Side-chain swaps in a minibinder for ATP synthase subunit delta

The target is ATP synthase subunit delta from Lachnospiraceae, possibly one domain of it: MPAIRYAHVLSELGISGTAVEETEEILEQTKELKEILEHPVITKENKHDIIDRIFPEEMKNFLKVVVDNGKVDIVMEIFGAYEELEKKRAKIATAKLRYVTLPSEEQKKKMETFICKTFAADGVSWEMKEDPELLGGFILLVDGKEYDYSMAGRLNRLEQTLMRR

The starting design is an 82-residue minibinder: MALEDLFSLLDPEKAAFFKRILEEGERAYEEGGMTAEKAEELAEKLRQAEEEWSEDEDEEDAEKLKIAALILYVIFRVKARR

Here is the predicted structure of the unmutated complex.
Amino acid sequence: MPAIRYAHVLSELGISGTAVEETEEILEQTKELKEILEHPVITKENKHDIIDRIFPEEMKNFLKVVVDNGKVDIVMEIFGAYEELEKKRAKIATAKLRYVTLPSEEQKKKMETFICKTFAADGVSWEMKEDPELLGGFILLVDGKEYDYSMAGRLNRLEQTLMRR
Amino acid sequence: MALEDLFSLLDPEKAAFFKRILEEGERAYEEGGMTAEKAEELAEKLRQAEEEWSEDEDEEDAEKLKIAALILYVIFRVKARR
């Protein structure tokens, strides 16, 4: 896929997320810009001058390459593939915790160590929410996997086991 | 300047006009005065010139006029947001 190839190049350039986001916004809000950058009457040199006038400094050379190779028509696909590559490179796990009693710093560090080891992550970003309905303990959700260590969960599993008898 | 070369596809009077409008917009941007109102003022000048001149031009020359006006309009609109 050509879009994936260009996205790898963009990712390797190390451009700030702000510059990429601003570039996407300009292209989304100004539909006429694609028409101009693809227009056969407008020379590559003129298209480069237009790019120099309106896009962030970090993005100019990449966009000139996209224009020169006639790939403006897939530029939004390129940005989509780039975003997926950047998610994979971030290595920060998002952990959602539902709890009854706020975990101590020691407990939090232990959970971070478990998460980093289990999910090959370099750090953890926490989203914590108190939930008294758990009756005690906690429920940890990371990368679609749920770890239910709540008292409510234990009672529910026990009830199910007794009801099967 | 490469963009000014595009204006040179027009006769000298029109080329001079578009270069002057571009310079006015660049000056406004550098001085912090490229507001939405300023961009619309410049866009109206472009629209009026395009309308006045296109009535007497053949199809090819009218198209060049439209392209020049569109390019400047897009540049001013983007810069007014930044």
């Amino acid at each position: 896929m050509p879009a994936i190839r260009y996205a790898h190049v963009l990712s390797e350039l190390g451009i700030s997320g702000t510059a990429v986001e601003e570039t996407e916004e300009i292209l989304e809000q100004t539909k006429e810009l694609k028409e101009i950058l693809e227009h056969p009457v407008i020379t590559k040199e003129n298209k480069h001058d237009i790019i120099d006038r309106i896009f962030p400094e970090e993005m100019k050379n990449f966009l000139k390459v996209v224009v020169d190779n006639g790939k403006v028509d897939i530029v939004m696909e390129i940005f989509g593939a780039y975003e997926e590559l950047e998610k994979k490179r971030a290595k920060i796990a998002t952990a959602k915790l539902r709890y009854v009693t706020l975990p101590s710093e020691e407990q939090k560090k232990k959970m971070e160590t478990f998460i980093c080891k289990t999910f090959a992550a370099d750090g953890v970003s926490w989203e914590m929410k108190e939930d008294p309905e758990l009756l005690g303990g906690f429920i940890l959700l990371v990368d679609g996997k749920e770890y239910d260590y709540s008292m409510a969960g234990r009672l529910n599993r026990l009830e199910q086991t007794l009801m099967r008898r | 300047m490469a963009l000014e070369d595009l204006f040179s596809l027009l006769d000298p009077e029109k080329a001079a006009f578009f270069k002057r409008i571009l310079e006015e917009g660049e000056r406004a941007y550098e001085e912090g005065g490229m507001t939405a109102e300023k961009a619309e003022e410049l866009a109206e000048k472009l629209r009026q010139a395009e309308e006045e001149w296109s009535e007497d031009e053949d199809e090819e020359d009218a198209e060049k006029l439209k392209i020049a006006a569109l390019i400047l309009y897009v540049i001013f609109r983007v810069k007014a947001r930044r």

All structures here are computed, and every effect on binding is inferred from those models rather than measured.

1. What happens to target engagement if the binder swaps I to Y at position 75? Prediction: Probably weaker engagement. In the starting design, I75 on helix 4 rests against the target's I54. With tyrosine the binder cannot be placed reliably, perhaps because the large ring with its polar tip fits this hydrophobic spot poorly. The starting design remains the parent sequence, the best so far and the basis for the next candidate.

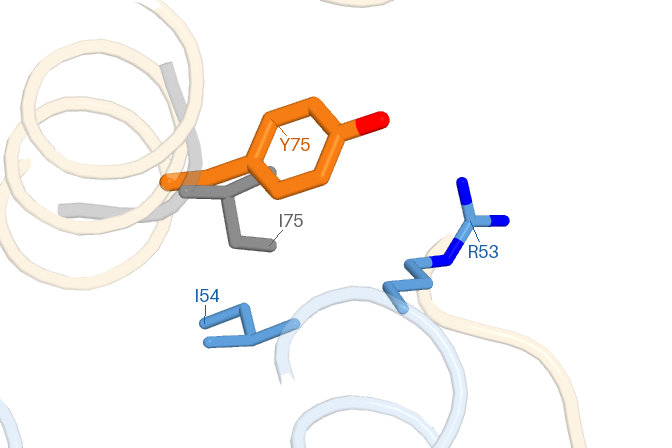
I to Y at binder position 75 near target R53 and I54, with the old side chain gray, the new one orange and target residues blue. Dashes in these pictures mark polar contacts in a single prediction; only those that persist from model to model count as bonds in the text.

2. Is it true that E to L at position 26 would leave binding unaffected? Prediction: No, binding would drop. The binder's E26, on helix 2, forms a salt bridge with the target's R53. The modelled pose becomes uncertain with leucine, which has no charge to offer the arginine, so the missing bridge is the likely cause. The swap is dropped.

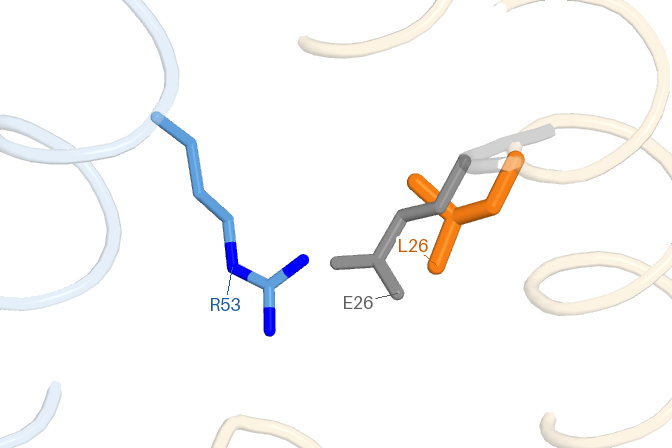
E to L at binder position 26, with target R53.

3. What do E to K at position 4 and I to N at position 71 do to the interaction? Prediction: They loosen it greatly, and no dependable pose emerges. The binder's E4 has no lasting contact, whereas its I71 nestles among the target's I36, I42 and I50. A polar amide in that greasy cluster is the likelier problem, though the swaps are not separated. Neither is kept.

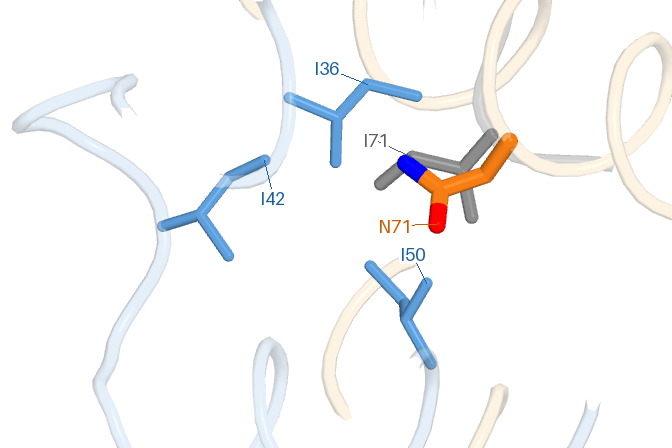
I to N at binder position 71, with target I36, I42 and I50.

4. Before I order M to R at position 1, D to T at 5, L to Y at 22 and R to V at 82, do they hurt binding? Prediction: Yes, binding suffers badly. In the parent sequence, M1 grazes the target's D49 and R53, D5 sits near the like-charged E45, L22 leans on R53, and R82 pairs with E22. The candidate has no trustworthy pose, so no single swap can be blamed. All are discarded.

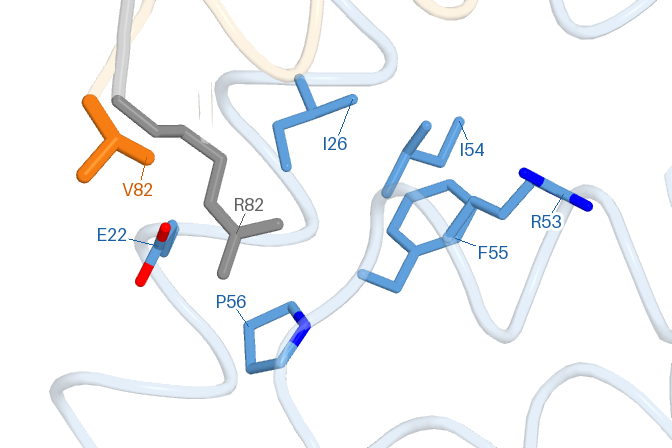
R to V at binder position 82, laid onto the earlier design's pose, with target E22, I26, R53, I54, F55 and P56.

5. How does engagement respond to E to G at position 4, L to M at 22, R to Y at 77 and R to K at 82? Prediction: Probably much weaker engagement. Tyrosine cannot reproduce the salt bridge from binder R77 to target E32, and glycine may destabilize helix 1. The other swaps alter the residues facing the target's R53 and E22. With the pose uncertain, the cause stays unresolved, and the parent sequence stands.

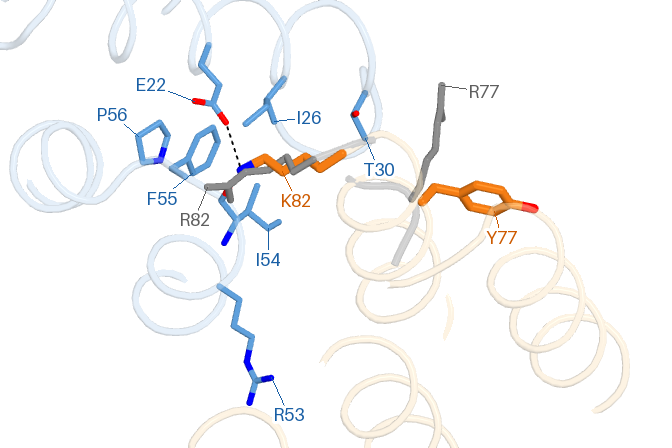
R to K at binder position 82 and R to Y at 77, with target E22, I26, T30, R53, I54, F55 and P56.

6. Would K to R at position 66 leave binding unaffected? Prediction: No, binding would rise. The lysine on helix 4 has no stable partner, but arginine forms a salt bridge with the target's E35, plausibly helped by its longer reach and broad charged head. Binder E63 gains a hydrogen bond to target H39, though it also nears the like-charged E35. Binder I67 loses contact with target V41, and binder K79 stops resting against R53. This becomes the parent sequence.

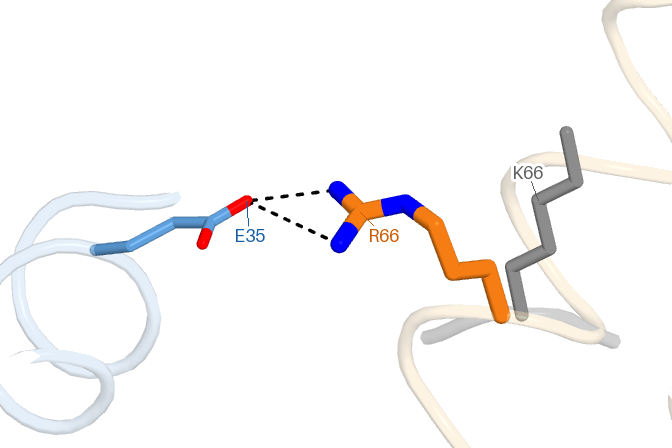
K to R at binder position 66, with target E35.

7. What do L to F at position 6 and V to I at position 78 do to the interaction? Prediction: They tighten it. Binder L6 only skims the target's V41, I42 and N46, while phenylalanine settles against V41 and I42. Isoleucine at 78 keeps valine's contacts with target I26, T30 and I54 and adds L33. Both larger side chains seem to fill spare hydrophobic space, though their shares are unknown. Both join the parent sequence.

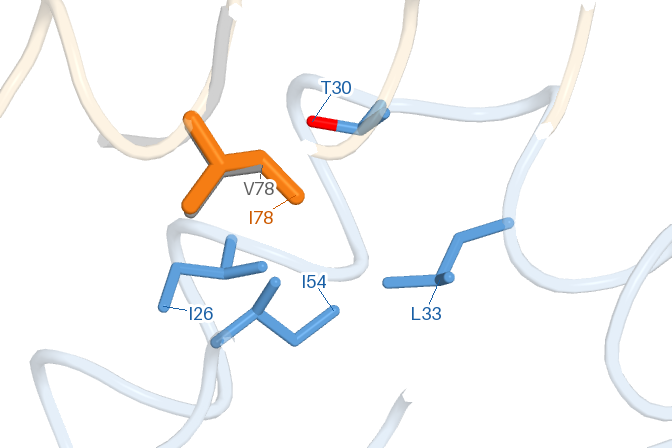
V to I at binder position 78, with target I26, T30, L33 and I54.

8. If A to H at position 2 and L to A at position 3 go on the order sheet, does binding suffer? Prediction: Yes, severely. Histidine lies against the target's D49, which the old alanine only brushes. Alanine at 3 keeps the backbone hydrogen bond to D49 but gives up leucine's packing against target I50 and R53. That loss may explain the drop, although the bulky histidine could also contribute. Neither is kept.

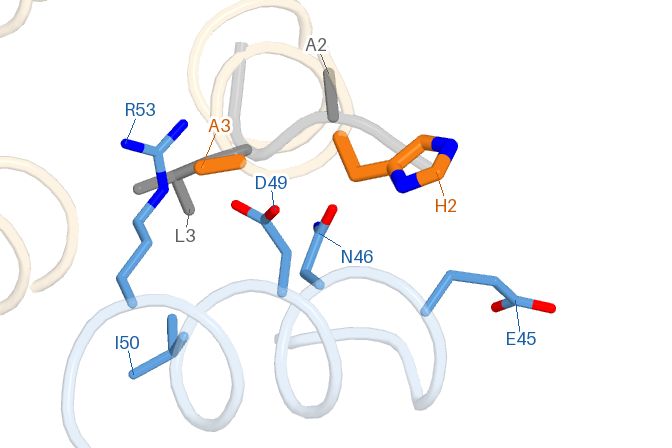
L to A at binder position 3 and A to H at 2, with target E45, N46, D49, I50 and R53.

9. What follows for engagement from M to S at position 1, A to S at 2, E to R at 30 and I to L at 67? Prediction: Probably stronger engagement. Binder S1 trades methionine's contact with target E45 for a hydrogen bond to R53. Binder S2 tucks against target E45 and D49 and hydrogen-bonds with E45, N46 and D49, using both its hydroxyl and its backbone. Binder L67 adds target V41 to its contacts with H39 and I42, and binder F6 now meets N46. Position 30 stays out of the interface. The small polar start to helix 1 appears to suit this polar patch, but no swap is isolated. All enter the parent sequence.

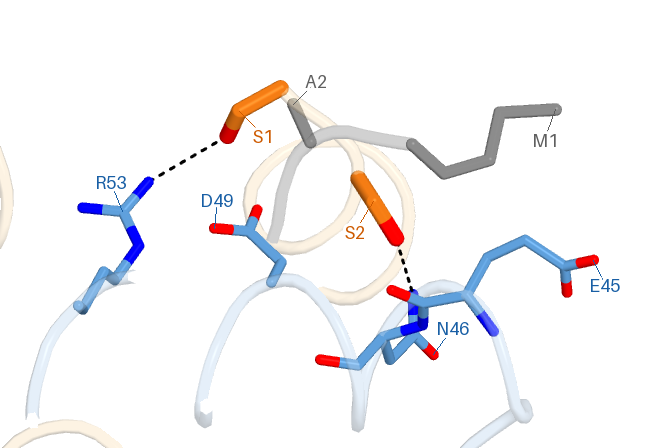
A to S at binder position 2 and M to S at 1, with target E45, N46, D49 and R53.

10. Is it true that Y to N at position 73 and I to A at position 75 would leave binding unaffected? Prediction: No, binding would drop. Binder position 73 loses only a faint contact with target E32, while alanine at 75 hardly reaches target I54. Taken with the earlier tyrosine, this suggests that 75 needs a medium-sized hydrophobic side chain. Both swaps are dropped.

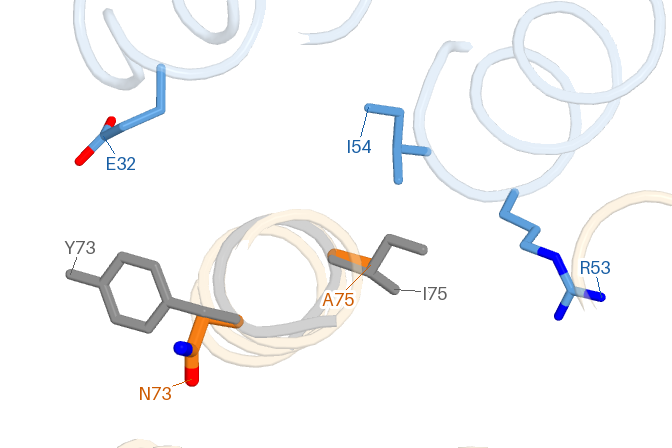
I to A at binder position 75 and Y to N at 73, with target E32, R53 and I54.

11. What does E to I at position 26 do to the interaction? Prediction: It loosens it. The salt bridge with target R53 gives way to a glancing contact, and a new contact between binder V74 and target L33 does not make up for it. Leucine and isoleucine both fall short here, which points to the negative charge as what matters. E26 stays.

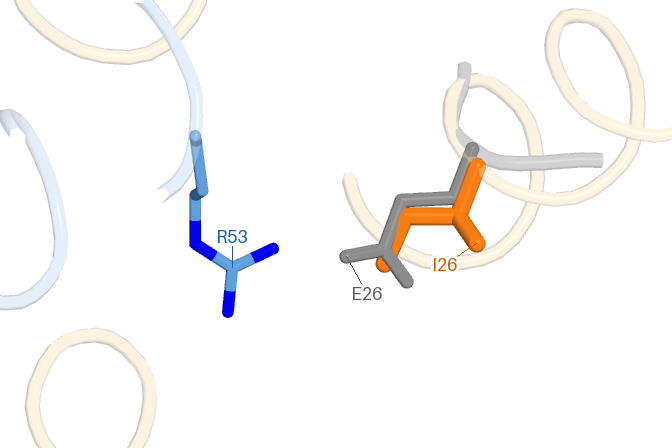
E to I at binder position 26, with target R53.

12. Before I order L to T at position 22 and E to D at position 63, do they hurt binding? Prediction: Yes, a great deal. Threonine scarcely meets the target's R53, where leucine lies against it. Aspartate keeps the charge at 63 but is shorter, and both the hydrogen bond and the packing with target H39 disappear. Lost reach is a plausible cause, though either swap could dominate. Neither is kept.

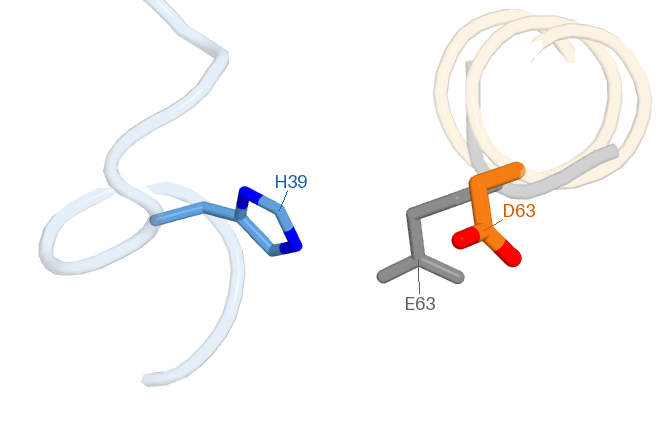
E to D at binder position 63, with target H39.

13. What is the consequence of R to Q at position 66 for engagement? Prediction: Probably weaker engagement. Neutral glutamine loses the salt bridge to target E35 and finds no other partner, and binder F6 slips off target I42. Since lysine also makes no lasting bridge, the site seems to favor arginine's shape as well as its charge. R66 stays.

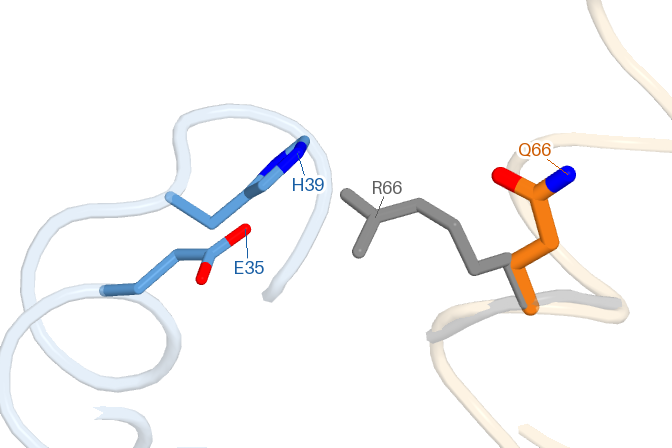
R to Q at binder position 66, with target E35 and H39.

14. Would L to M at position 3 and I to T at position 71 leave binding unaffected? Prediction: No, binding would drop sharply. Methionine keeps leucine's contacts and adds packing against target D49 and I50. Threonine retains target I50 but loses I36 and I42, and binder S2 gives up some hydrogen bonding to N46. As with asparagine, a polar residue at 71 is the main suspect, though it is never tested alone. Both swaps are discarded.

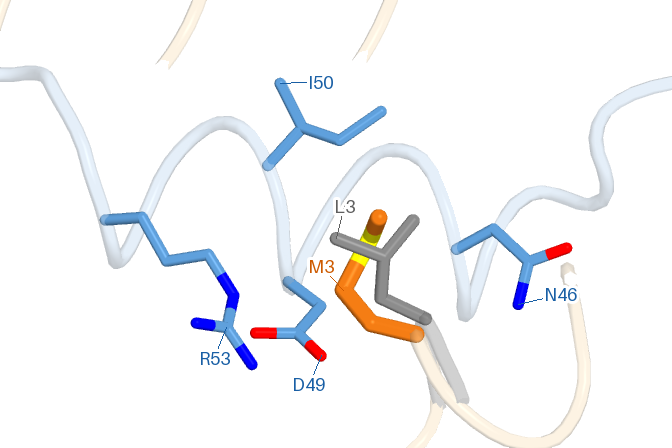
L to M at binder position 3, with target N46, D49, I50 and R53.

15. What do R to S at position 77 and K to L at position 79 do to the interaction? Prediction: Nothing notable; the interaction holds. Serine loses the salt bridge to target E32, and leucine loses lysine's hydrogen bond to the backbone of target R53. Binder R82 moves from target E22 to I54, and binder V74 picks up L33. The new contacts may offset the losses, or these polar links may matter little. The parent sequence is unchanged.

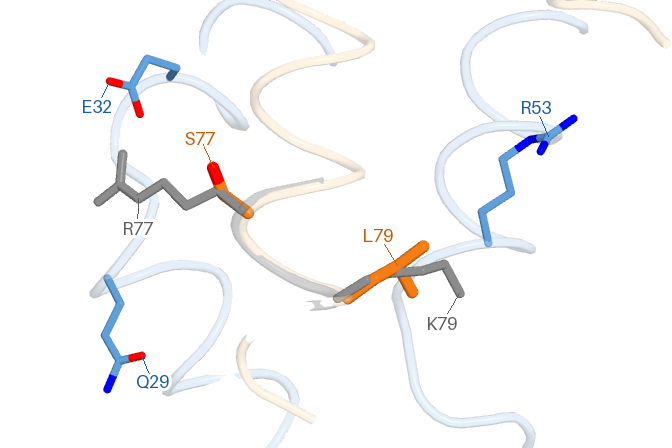
R to S at binder position 77 and K to L at 79, with target Q29, E32 and R53.

16. With F to A at position 6 and S to A at position 54 on the order sheet, does binding suffer? Prediction: Yes, heavily. Binder position 54, on helix 3, has no regular target contact either way. Removing the ring at 6 loses the packing against target I42 and leaves only a light touch on N46, while binder S2 loses a backbone hydrogen bond to N46. The missing ring is the likelier cause. Neither swap is kept.

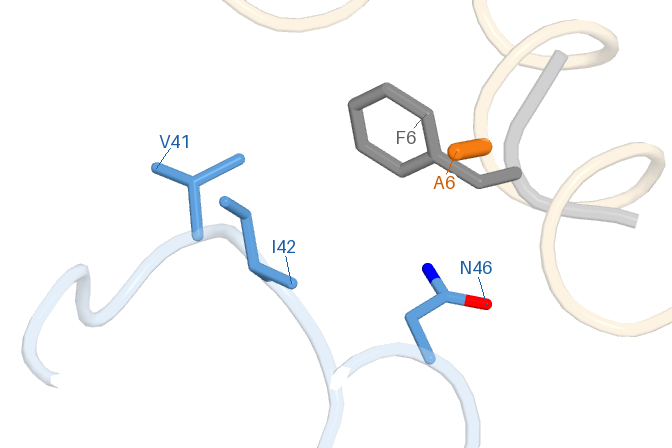
F to A at binder position 6, with target V41, I42 and N46.

17. How does L to M at position 22 affect engagement? Prediction: Probably no change in engagement. Methionine makes only marginal contact with target R53, and binder F6 loses target I42. The contacts do not explain why these losses cost so little, but the result suggests that other swaps drive the drops in candidates 5 and 12. The parent sequence keeps leucine.

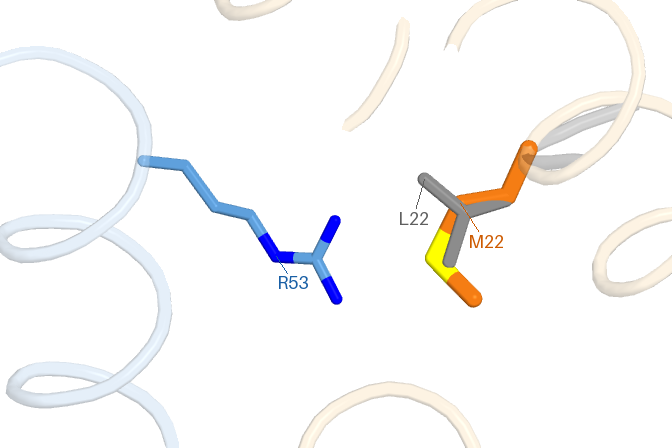
L to M at binder position 22, with target R53.

The best design overall is candidate 9, which has a confidently modelled interface and is predicted to bind far better than the start. It carries S1, S2, F6, R30, R66, L67 and I78: SSLEDFFSLLDPEKAAFFKRILEEGERAYREGGMTAEKAEELAEKLRQAEEEWSEDEDEEDAEKLRLAALILYVIFRIKARR

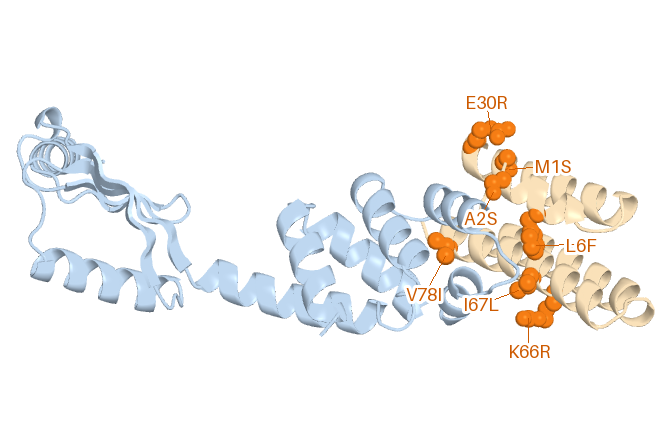
The whole final complex, with the target pale blue, the binder pale orange and side chains that differ from the start as orange spheres.

For this target, the predictions favor a hydrophobic face on binder helix 4, formed by L67, L70, I71, V74, I75 and I78, covering the target's I26, I36, V41, I42, I50 and I54. On helix 1 they favor a large ring at position 6 near target I42 and N46, leucine at 3, and small hydrogen-bonding residues at 1 and 2, although these gains come from combined swaps.

The clearest polar preferences are binder E26 for target R53 and binder R66 for target E35, with glutamate at 63 probably needed to reach target H39. Position 22 tolerates methionine, and positions 77 and 79 tolerate serine and leucine together. The models argue against polar residues at 71, much larger or smaller ones at 75, alanine at 3 or 6, and removing the charge at 26 or 66.